# Mutating a nanobody against a DUF7574 protein

The target is a DUF7574 domain-containing protein from Actinomycetes, and the sequence used here may represent a single domain of it.

Target sequence: MRANIYFSPEKSGLSIVGELDFSDGNYCFNYTVVWQNNTTHRLYMADDAGCSCPSPFEDTAIGDLTEITTPQVLITHLNKRFAAASNPSCDLGDIGALIQKARDIGNFTIDRAA

Starting nanobody: EVQLQASGGGFVQPGGSLRLSCAASGYDFSKYMMGWFRQAPGKEREFVSAINKGDGSGTYYADSVKGRFTISRDNSKNTVYLQMNSLRAEDTATYYCAPGPALGGGGGGGGYAYWGQGTQVTVSS

Predicted complex (target, then binder):
């Protein structure tokens, strides 16, 4: 059985940096999660939504994650998600804090090479 | 300030039962997922079970405990529970509760960042 990257990220060499819920309900979830690779410190993101089953990110493999190659990748993604949500559980402050944390801890070597 | 107090652990023979409780304070309990994790000496902390926010209709279990453990929550008491049945020696661990990453997301410690001291469960013949 493949380890779930959300409940057991360390078994895939990952740590969760943060999570935002764009759902408006108690029963359901609509997450964006940011992970960091424990070795390279590069950042990755994925979205998942559901209500009961399957578990959050149950079918998400490491290869399904999107690398956050620059802070702008994350900023653009989160702003688009927030604009599309009608009554999200997260707010702009939560979004801003996650972006700032990603800037503080992320490995964005491609930014400097470009 | 987020605080989590896990209790209800103890010594039990294989096949026995225990019910763990985790009292939470310092945040809006009903708005966040709650999880149970465990760690045996010399091993990595591992996921046991989680329960979705709100009325707790979504529940999740590690394969090793599915069918034996039941998670529940009581939002009026800010408490999450873990009913552990058919206990085995390999269930021996310190059990921790934690709110989901959304509470720590954006600006907090990240991941499952808020842990209490946990409660010891020892299953021994």
């Amino acid at each position: 059985m493949r380890a779930n990257i959300y409940f057991s990220p360390e078994k895939s060499g990952l740590s969760i940096v943060g999570e935002l819920d764009f759902s408006d309900g108690n029963y359901c979830f609509n997450y964006t999660v940011v992970w960091q690779n424990n070795t390279t410190h590069r950042l990755y993101m994925a979205d998942d939504a559901g209500c009961s089953c399957p578990s959050p990110f149950e079918d998400t493999a490491i290869g399904d994650l999107t690398e956050i190659t620059t802070p702008q990748v994350l900023i653009t993604h989160l702003n688009k998600r927030f604009a599309a949500a009608s009554n999200p559980s997260c707010d702009l402050g939560d979004i801003g804090a996650l972006i700032q944390k990603a800037r503080d801890i992320g490995n964005f070597t491609i930014d400097r090479a470009a | 300030e987020v605080q989590l107090q896990a209790s209800g652990g103890g010594f039990v023979q294989p096949g026995g039962s225990l019910r763990l409780s985790c009292a939470a304070s310092g945040y809006d309990f009903s708005k966040y997922m709650m999880g149970w994790f465990r760690q045996a000496p010399g091993k990595e902390r591992e996921f046991v079970s989680a329960i979705n926010k709100g009325d707790g209709s979504g529940t999740y279990y590690a394969d090793s405990v599915k069918g034996r453990f039941t998670i529940s929550r009581d939002n009026s008491k800010n408490t999450v529970y873990l009913q552990m049945n058919s206990l085995r020696a390999e269930d021996t661990a310190t059990y921790y509760c934690a709110p989901g990453p959304a509470l720590g997301g954006g600006g907090g410690g990240g991941g499952y960042a808020y842990w209490g001291q946990g409660t010891q469960v020892t299953v021994s013949s």

The site combines an aromatic patch (Tyr6, Phe7), a strand from Ile16 to Asp21 that carries acidic side chains, loops around Tyr27 and Pro56, and a helix bearing Lys101. The nanobody meets it with its binding loops, CDR1 to CDR3, and part of its framework. Both chains are numbered sequentially, without an antibody numbering scheme.

All structures and binding outcomes here are computed predictions, and none has been measured. Each mutant is compared with the template, the best design so far, which is initially the starting nanobody.

## 1. Aspartate in place of Pro101

The binder's Pro101, in CDR3, rests against the target's Tyr6, Ile16 and Glu19. With aspartate here, predicted affinity decreases sharply. The mutant cannot be placed reliably, so its contacts are unknown. A carboxylate is plausibly a poor match for nonpolar neighbours and a nearby glutamate.

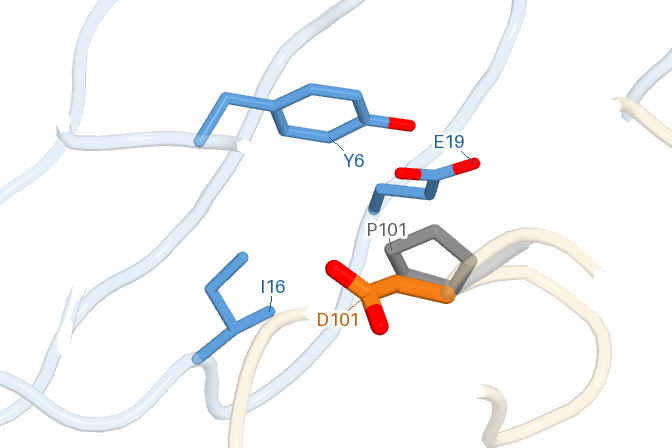
Aspartate (orange) in place of Pro101 (gray), with the target's Tyr6, Ile16 and Glu19 (blue). Here and below, any dashes link polar atoms that lie close in one sampled model; the discussion ignores those that don't recur across predictions.

## 2. Arginine in place of Pro101

The same proline, lying against the target's Tyr6, Ile16 and Glu19, now gives way to a long, positive side chain. This is predicted to weaken binding greatly. Arginine hydrogen-bonds to the Tyr6 backbone and touches Ile16, but forms no salt bridge with Glu19, and the nanobody moves on the target. The original arrangement seems unable to accommodate it.

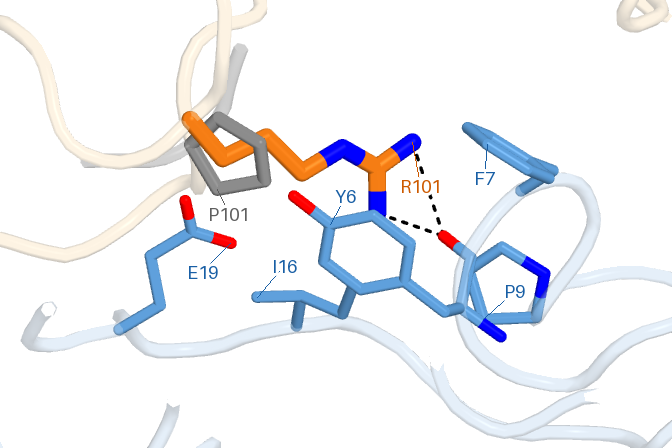
Arginine in place of Pro101, with the target's Tyr6, Phe7, Pro9, Ile16 and Glu19.

## 3. Isoleucine in place of Ala102

Next along CDR3, the binder's Ala102 touches the target's Glu19. Isoleucine brings a large decrease in predicted affinity. No dependable model of the complex emerges, leaving only the conjecture that a branched side chain crowds the target's strand.

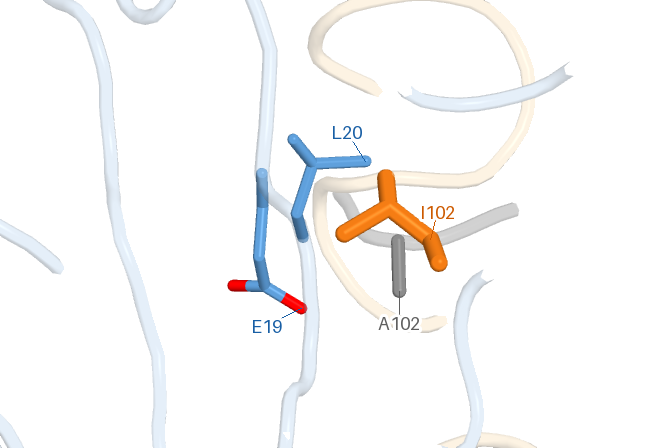
Isoleucine in place of Ala102, overlaid on the template's pose, with the target's Glu19 and Leu20.

## 4. Tryptophan in place of Ala50

Ala50, in the binder's CDR2, contacts the target's Phe7. Tryptophan here is predicted to weaken binding substantially. It keeps the Phe7 contact and reaches the target's Pro56, which the binder's Tyr60 no longer touches. The large ring probably intrudes on space that Tyr60 already uses well.

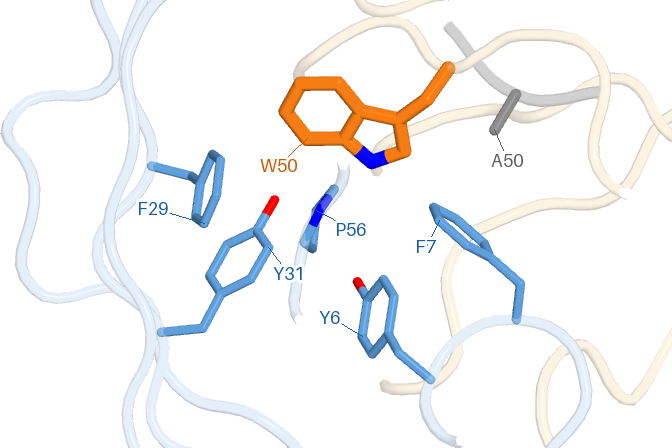
Tryptophan in place of Ala50, with the target's Tyr6, Phe7, Phe29, Tyr31 and Pro56.

## 5. Aspartate in place of Ala102

The binder's Ala102, whose partner is the target's Glu19, is exchanged for an acidic residue. Predicted affinity decreases. Aspartate still lies against Glu19, bringing like charges together, and repulsion probably adds to the cost of fitting a larger side chain here.

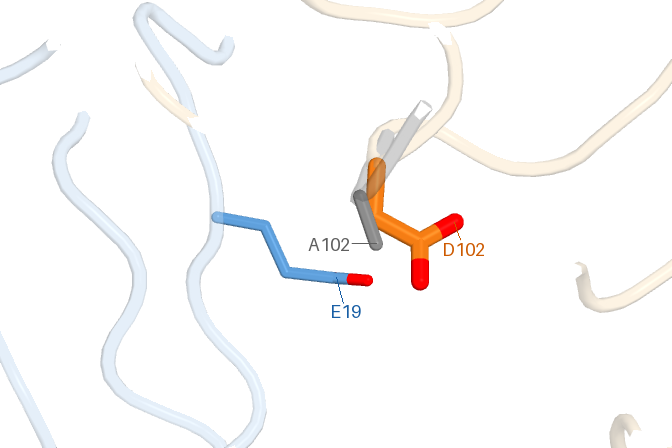
Aspartate in place of Ala102, beside the target's Glu19.

## 6. Alanine in place of Gly54

Gly54, in the binder's CDR2, only grazes the target's Asn26. Alanine leaves predicted affinity about the same. It finds no consistent partner, and the binder's Ser57 loses touch with the target's Tyr27. A methyl group apparently offers little here.

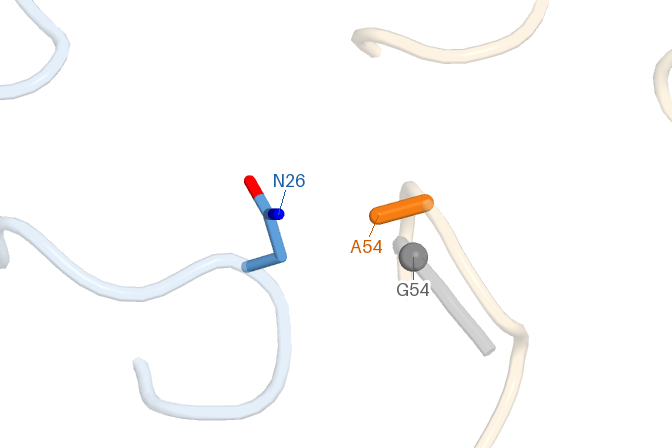
Alanine in place of Gly54, near the target's Asn26.

## 7. Proline in place of Ala102

This mutation puts a rigid ring where the binder's Ala102 meets the target's Glu19. It is predicted to weaken binding. The proline makes no lasting contact with the target, and the nanobody settles in a different position. Consecutive prolines may force an unsuitable shape on CDR3.

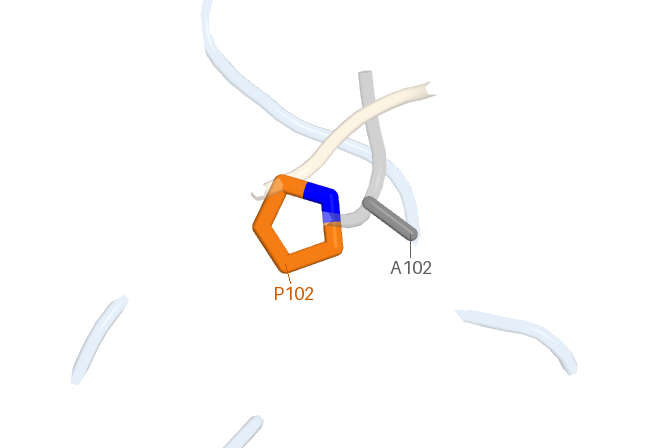
Proline in place of Ala102, with the template overlaid on the mutant's pose and no target residue near enough to draw.

## 8. Alanine in place of Ser57

The binder's Ser57, in CDR2, lies against the target's Tyr27. Removing its hydroxyl makes no appreciable difference to predicted affinity. Alanine keeps the Tyr27 contact, which suggests that the hydroxyl is dispensable. A new backbone hydrogen bond between the binder's Gly106 and the target's Ile16 brings no evident benefit.

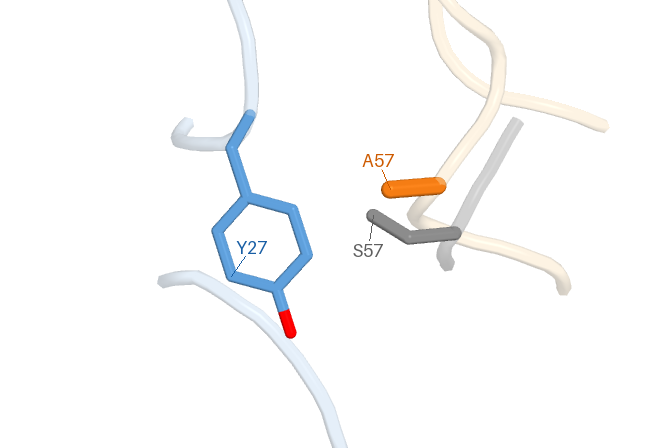
Alanine in place of Ser57, beside the target's Tyr27.

## 9. Alanine in place of Gly105

Gly105 belongs to a run of glycines in the binder's CDR3 and brushes the target's Gly18 and Glu19. With alanine, predicted affinity holds steady. The new residue only skims the target's Val17, Gly18 and Lys101, so there seems to be room for a side chain, though a methyl group gains little.

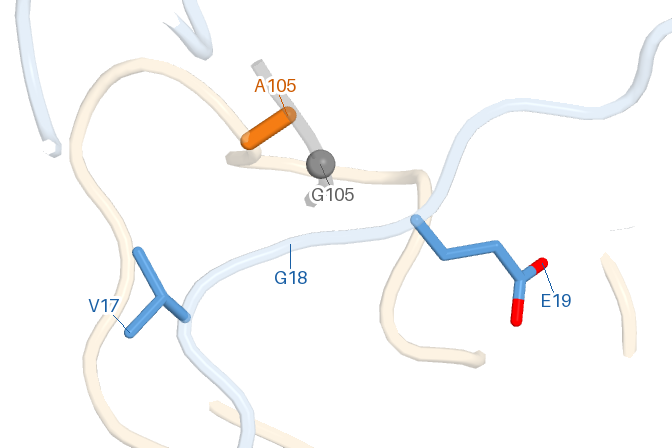
Alanine in place of Gly105, with the target's Val17, Gly18 and Glu19.

## 10. Lysine in place of Gly54

The binder's Gly54, in marginal contact with the target's Asn26, acquires a long, basic side chain. Predicted affinity increases. Lysine hydrogen-bonds to the backbone of the target's Asp24, probably because it has the reach and the donor group that alanine lacks. Its charge may also suit this acidic neighbourhood, although no salt bridge appears. This mutant becomes the template.

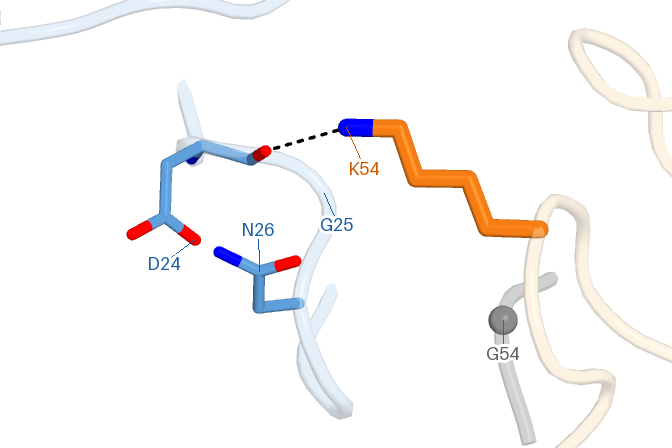
Lysine in place of Gly54, with the target's Asp24, Gly25 and Asn26.

## 11. Serine in place of Gly105

In the new template, the backbone of the binder's Gly105 hydrogen-bonds to the target's Lys101. Serine is predicted to leave binding essentially unchanged. The hydrogen bond gives way to glancing contacts with the target's Ile16, Val17 and Lys101. Like alanine, serine may be too short to engage the strand firmly.

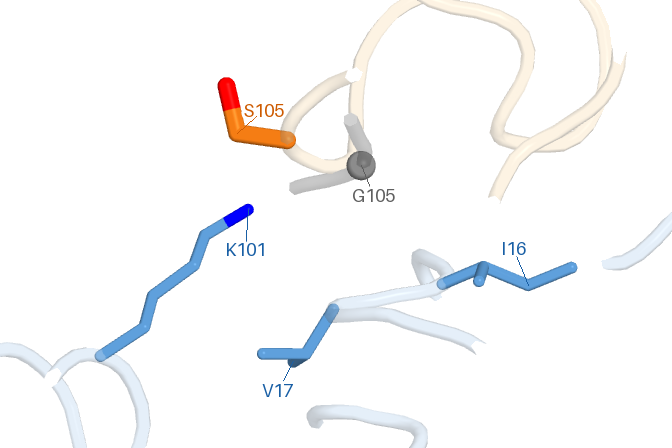
Serine in place of Gly105, with the target's Ile16, Val17 and Lys101.

## 12. Tryptophan in place of Tyr112

Tyr112, late in the binder's CDR3, makes only faint contact with the target's Tyr6 and Phe7. Tryptophan is predicted to strengthen binding. It lies against both aromatic residues and hydrogen-bonds to the Tyr6 backbone, suggesting that the larger ring closes a gap while its NH supplies a donor. Backbone hydrogen bonding to the target's Lys101 also passes from the binder's Gly105 to Gly108 and Gly109. The template now carries both Lys54 and Trp112.

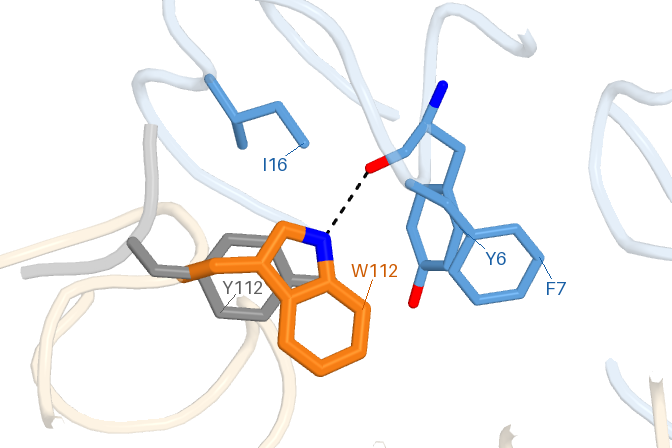
Tryptophan in place of Tyr112, with the target's Tyr6, Phe7 and Ile16.

## 13. Leucine in place of Pro101

The binder's Pro101 still sits against the target's Tyr6, Ile16 and Glu19, and this time its replacement is nonpolar. Predicted affinity decreases steeply. Leucine keeps those partners, but the binder's Lys54 loses the target's Asp24 and Gly25, and its Gly108 loses the hydrogen bond to the target's Lys101. These distant losses suggest that proline's compact shape helps seat the whole nanobody.

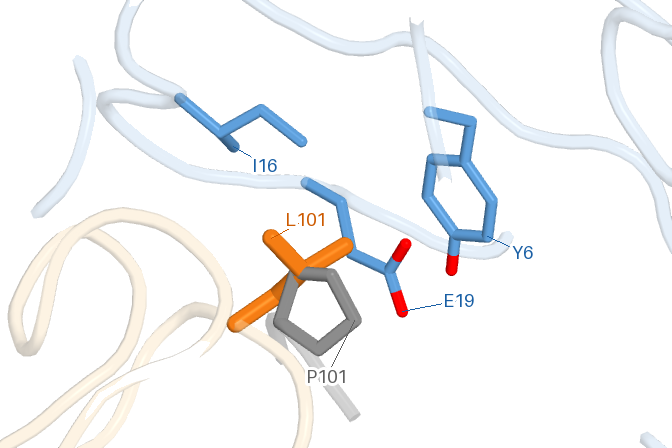
Leucine in place of Pro101, with the target's Tyr6, Ile16 and Glu19.

## 14. Glycine in place of Pro101

Glycine removes the ring with which the binder's Pro101 touches the target's Tyr6, Ile16 and Glu19. The mutation is predicted to weaken binding, with only light contacts to Tyr6 and Glu19 remaining. Lost packing and a looser backbone are likely causes. The penalty is smaller than for the other replacements, so an empty space may cost less than an ill-fitting side chain.

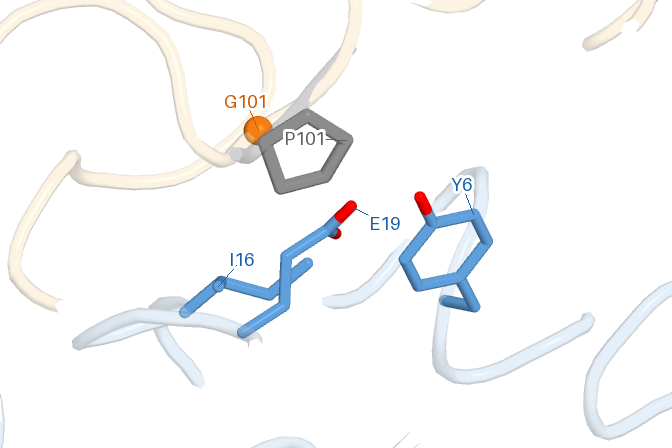
Glycine in place of Pro101, with the target's Tyr6, Ile16 and Glu19.

## 15. Aspartate in place of Ser57

The binder's Ser57, beside the target's Tyr27, is replaced by a negatively charged residue. Predicted affinity decreases. The Tyr27 contact survives, but the binder's Lys54 no longer hydrogen-bonds to the target's Asp24 or touches Gly25. Since alanine is tolerated in the earlier template, the carboxylate is the likely cause, perhaps by drawing the lysine away.

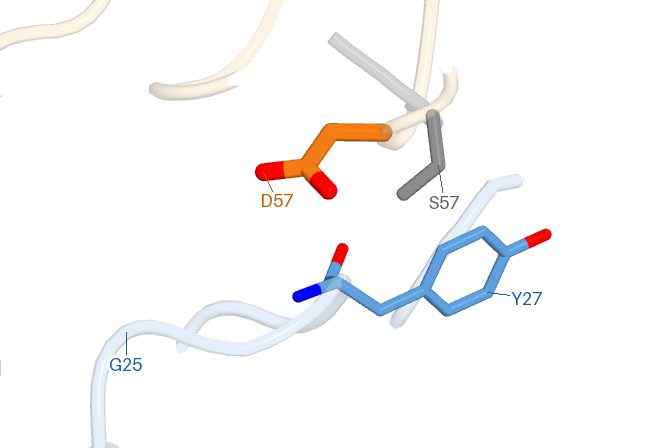
Aspartate in place of Ser57, with the target's Gly25 and Tyr27.

## 16. Serine in place of Asn52

Asn52, in the binder's CDR2, scarcely reaches the target's Tyr27. Predicted affinity is much the same with serine. The shorter residue has no regular target contact, implying that asparagine contributes little directly. The binder's Gly108 also loses its hydrogen bond to the target's Lys101, at no apparent cost.

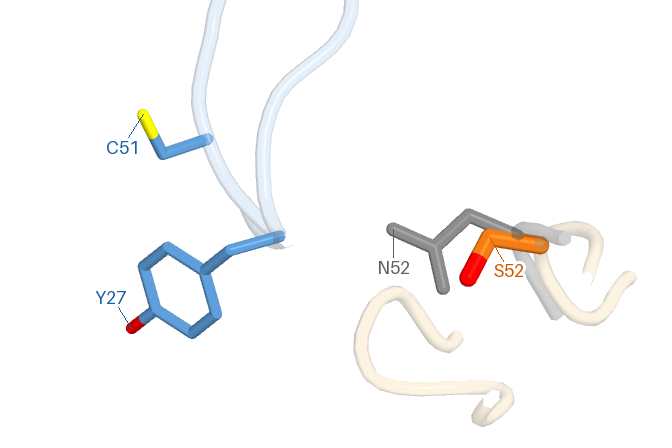
Serine in place of Asn52, with the target's Tyr27 and Cys51.

## 17. Glutamine in place of Gly105

In the current template, the binder's Gly105 just brushes the target's Lys101. With glutamine, predicted affinity increases. The new residue lies over the target's Gly18, hydrogen-bonds to the Glu19 backbone, and uses its own backbone to bond to Lys101. Its length and amide group probably engage the strand in a way that alanine and serine cannot.

Elsewhere, the binder's Tyr60 gains contact with the target's Ser52, while the binder's Gly108 loses its bond to Lys101 and Trp112 no longer lies against the target's Tyr6. Gln105 joins Lys54 and Trp112 in the template.

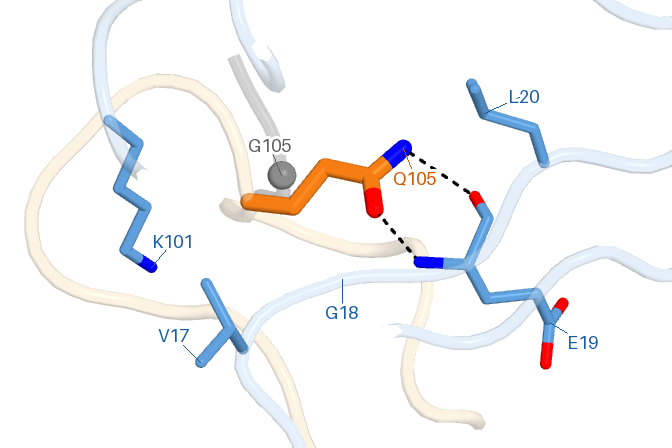
Glutamine in place of Gly105, with the target's Val17, Gly18, Glu19, Leu20 and Lys101.

## 18. Valine in place of Pro101

Valine is close in size to the binder's Pro101, which contacts the target's Tyr6, Ile16 and Glu19. The exchange is predicted to weaken binding greatly. Valine retains these partners, and the binder's Trp112 regains Tyr6. However, the binder's Tyr60 trades its contact with the target's Ser52 and its hydrogen bond to the Cys51 backbone for a contact with Pro54. The binder's Gln105 also loses its bond to the target's Lys101. As with leucine, nonpolar contact seems no substitute for proline's shape and backbone restraint.

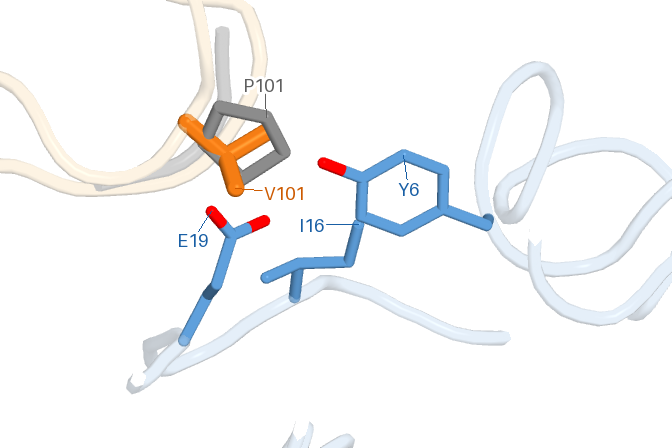
Valine in place of Pro101, with the target's Tyr6, Ile16 and Glu19.

## What the target asks of a binder

The best design has lysine in place of Gly54, glutamine in place of Gly105 and tryptophan in place of Tyr112. Its predicted affinity is far higher than that of the starting nanobody, and its interface is modelled with confidence.

Final nanobody: EVQLQASGGGFVQPGGSLRLSCAASGYDFSKYMMGWFRQAPGKEREFVSAINKKDGSGTYYADSVKGRFTISRDNSKNTVYLQMNSLRAEDTATYYCAPGPALGQGGGGGGWAYWGQGTQVTVSS

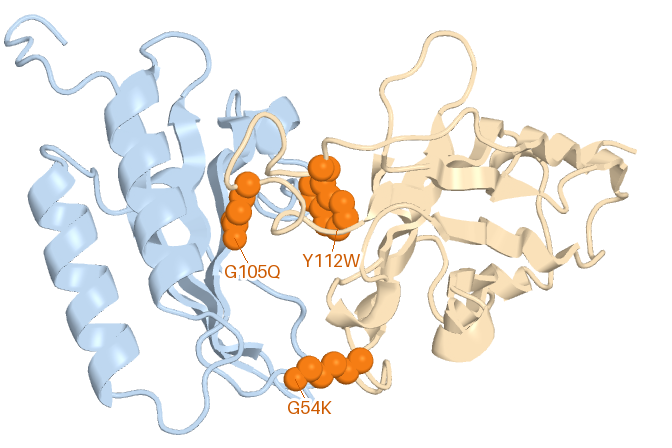
The final complex, with the target in pale blue, the binder in pale orange and the mutated side chains as orange spheres.

The predictions favor keeping a close-fitting core: proline at binder position 101, against the target's Tyr6, Ile16 and Glu19, and alanine at positions 50 and 102. The binder's Met33 and Phe47 cover the aromatic patch, Tyr60 lies along the target's loop from Cys51 to Pro56, and Lys53 forms a salt bridge with the target's Asp21, though none of these is tested by mutation. Glycine backbones in CDR3 bond to the target's Lys101, with partners that vary between designs.

Around this core, the predictions favor longer side chains that turn marginal contacts into hydrogen bonds with the target's backbone: lysine at 54 for Asp24, glutamine at 105 for Glu19, and tryptophan at 112 for Tyr6, with its ring against Phe7. Small, neutral substitutions at binder positions 52, 54, 57 and 105 change little. The predictions disfavor every tested replacement of Pro101 or Ala102, a bulky ring at position 50, and a negative charge at position 57.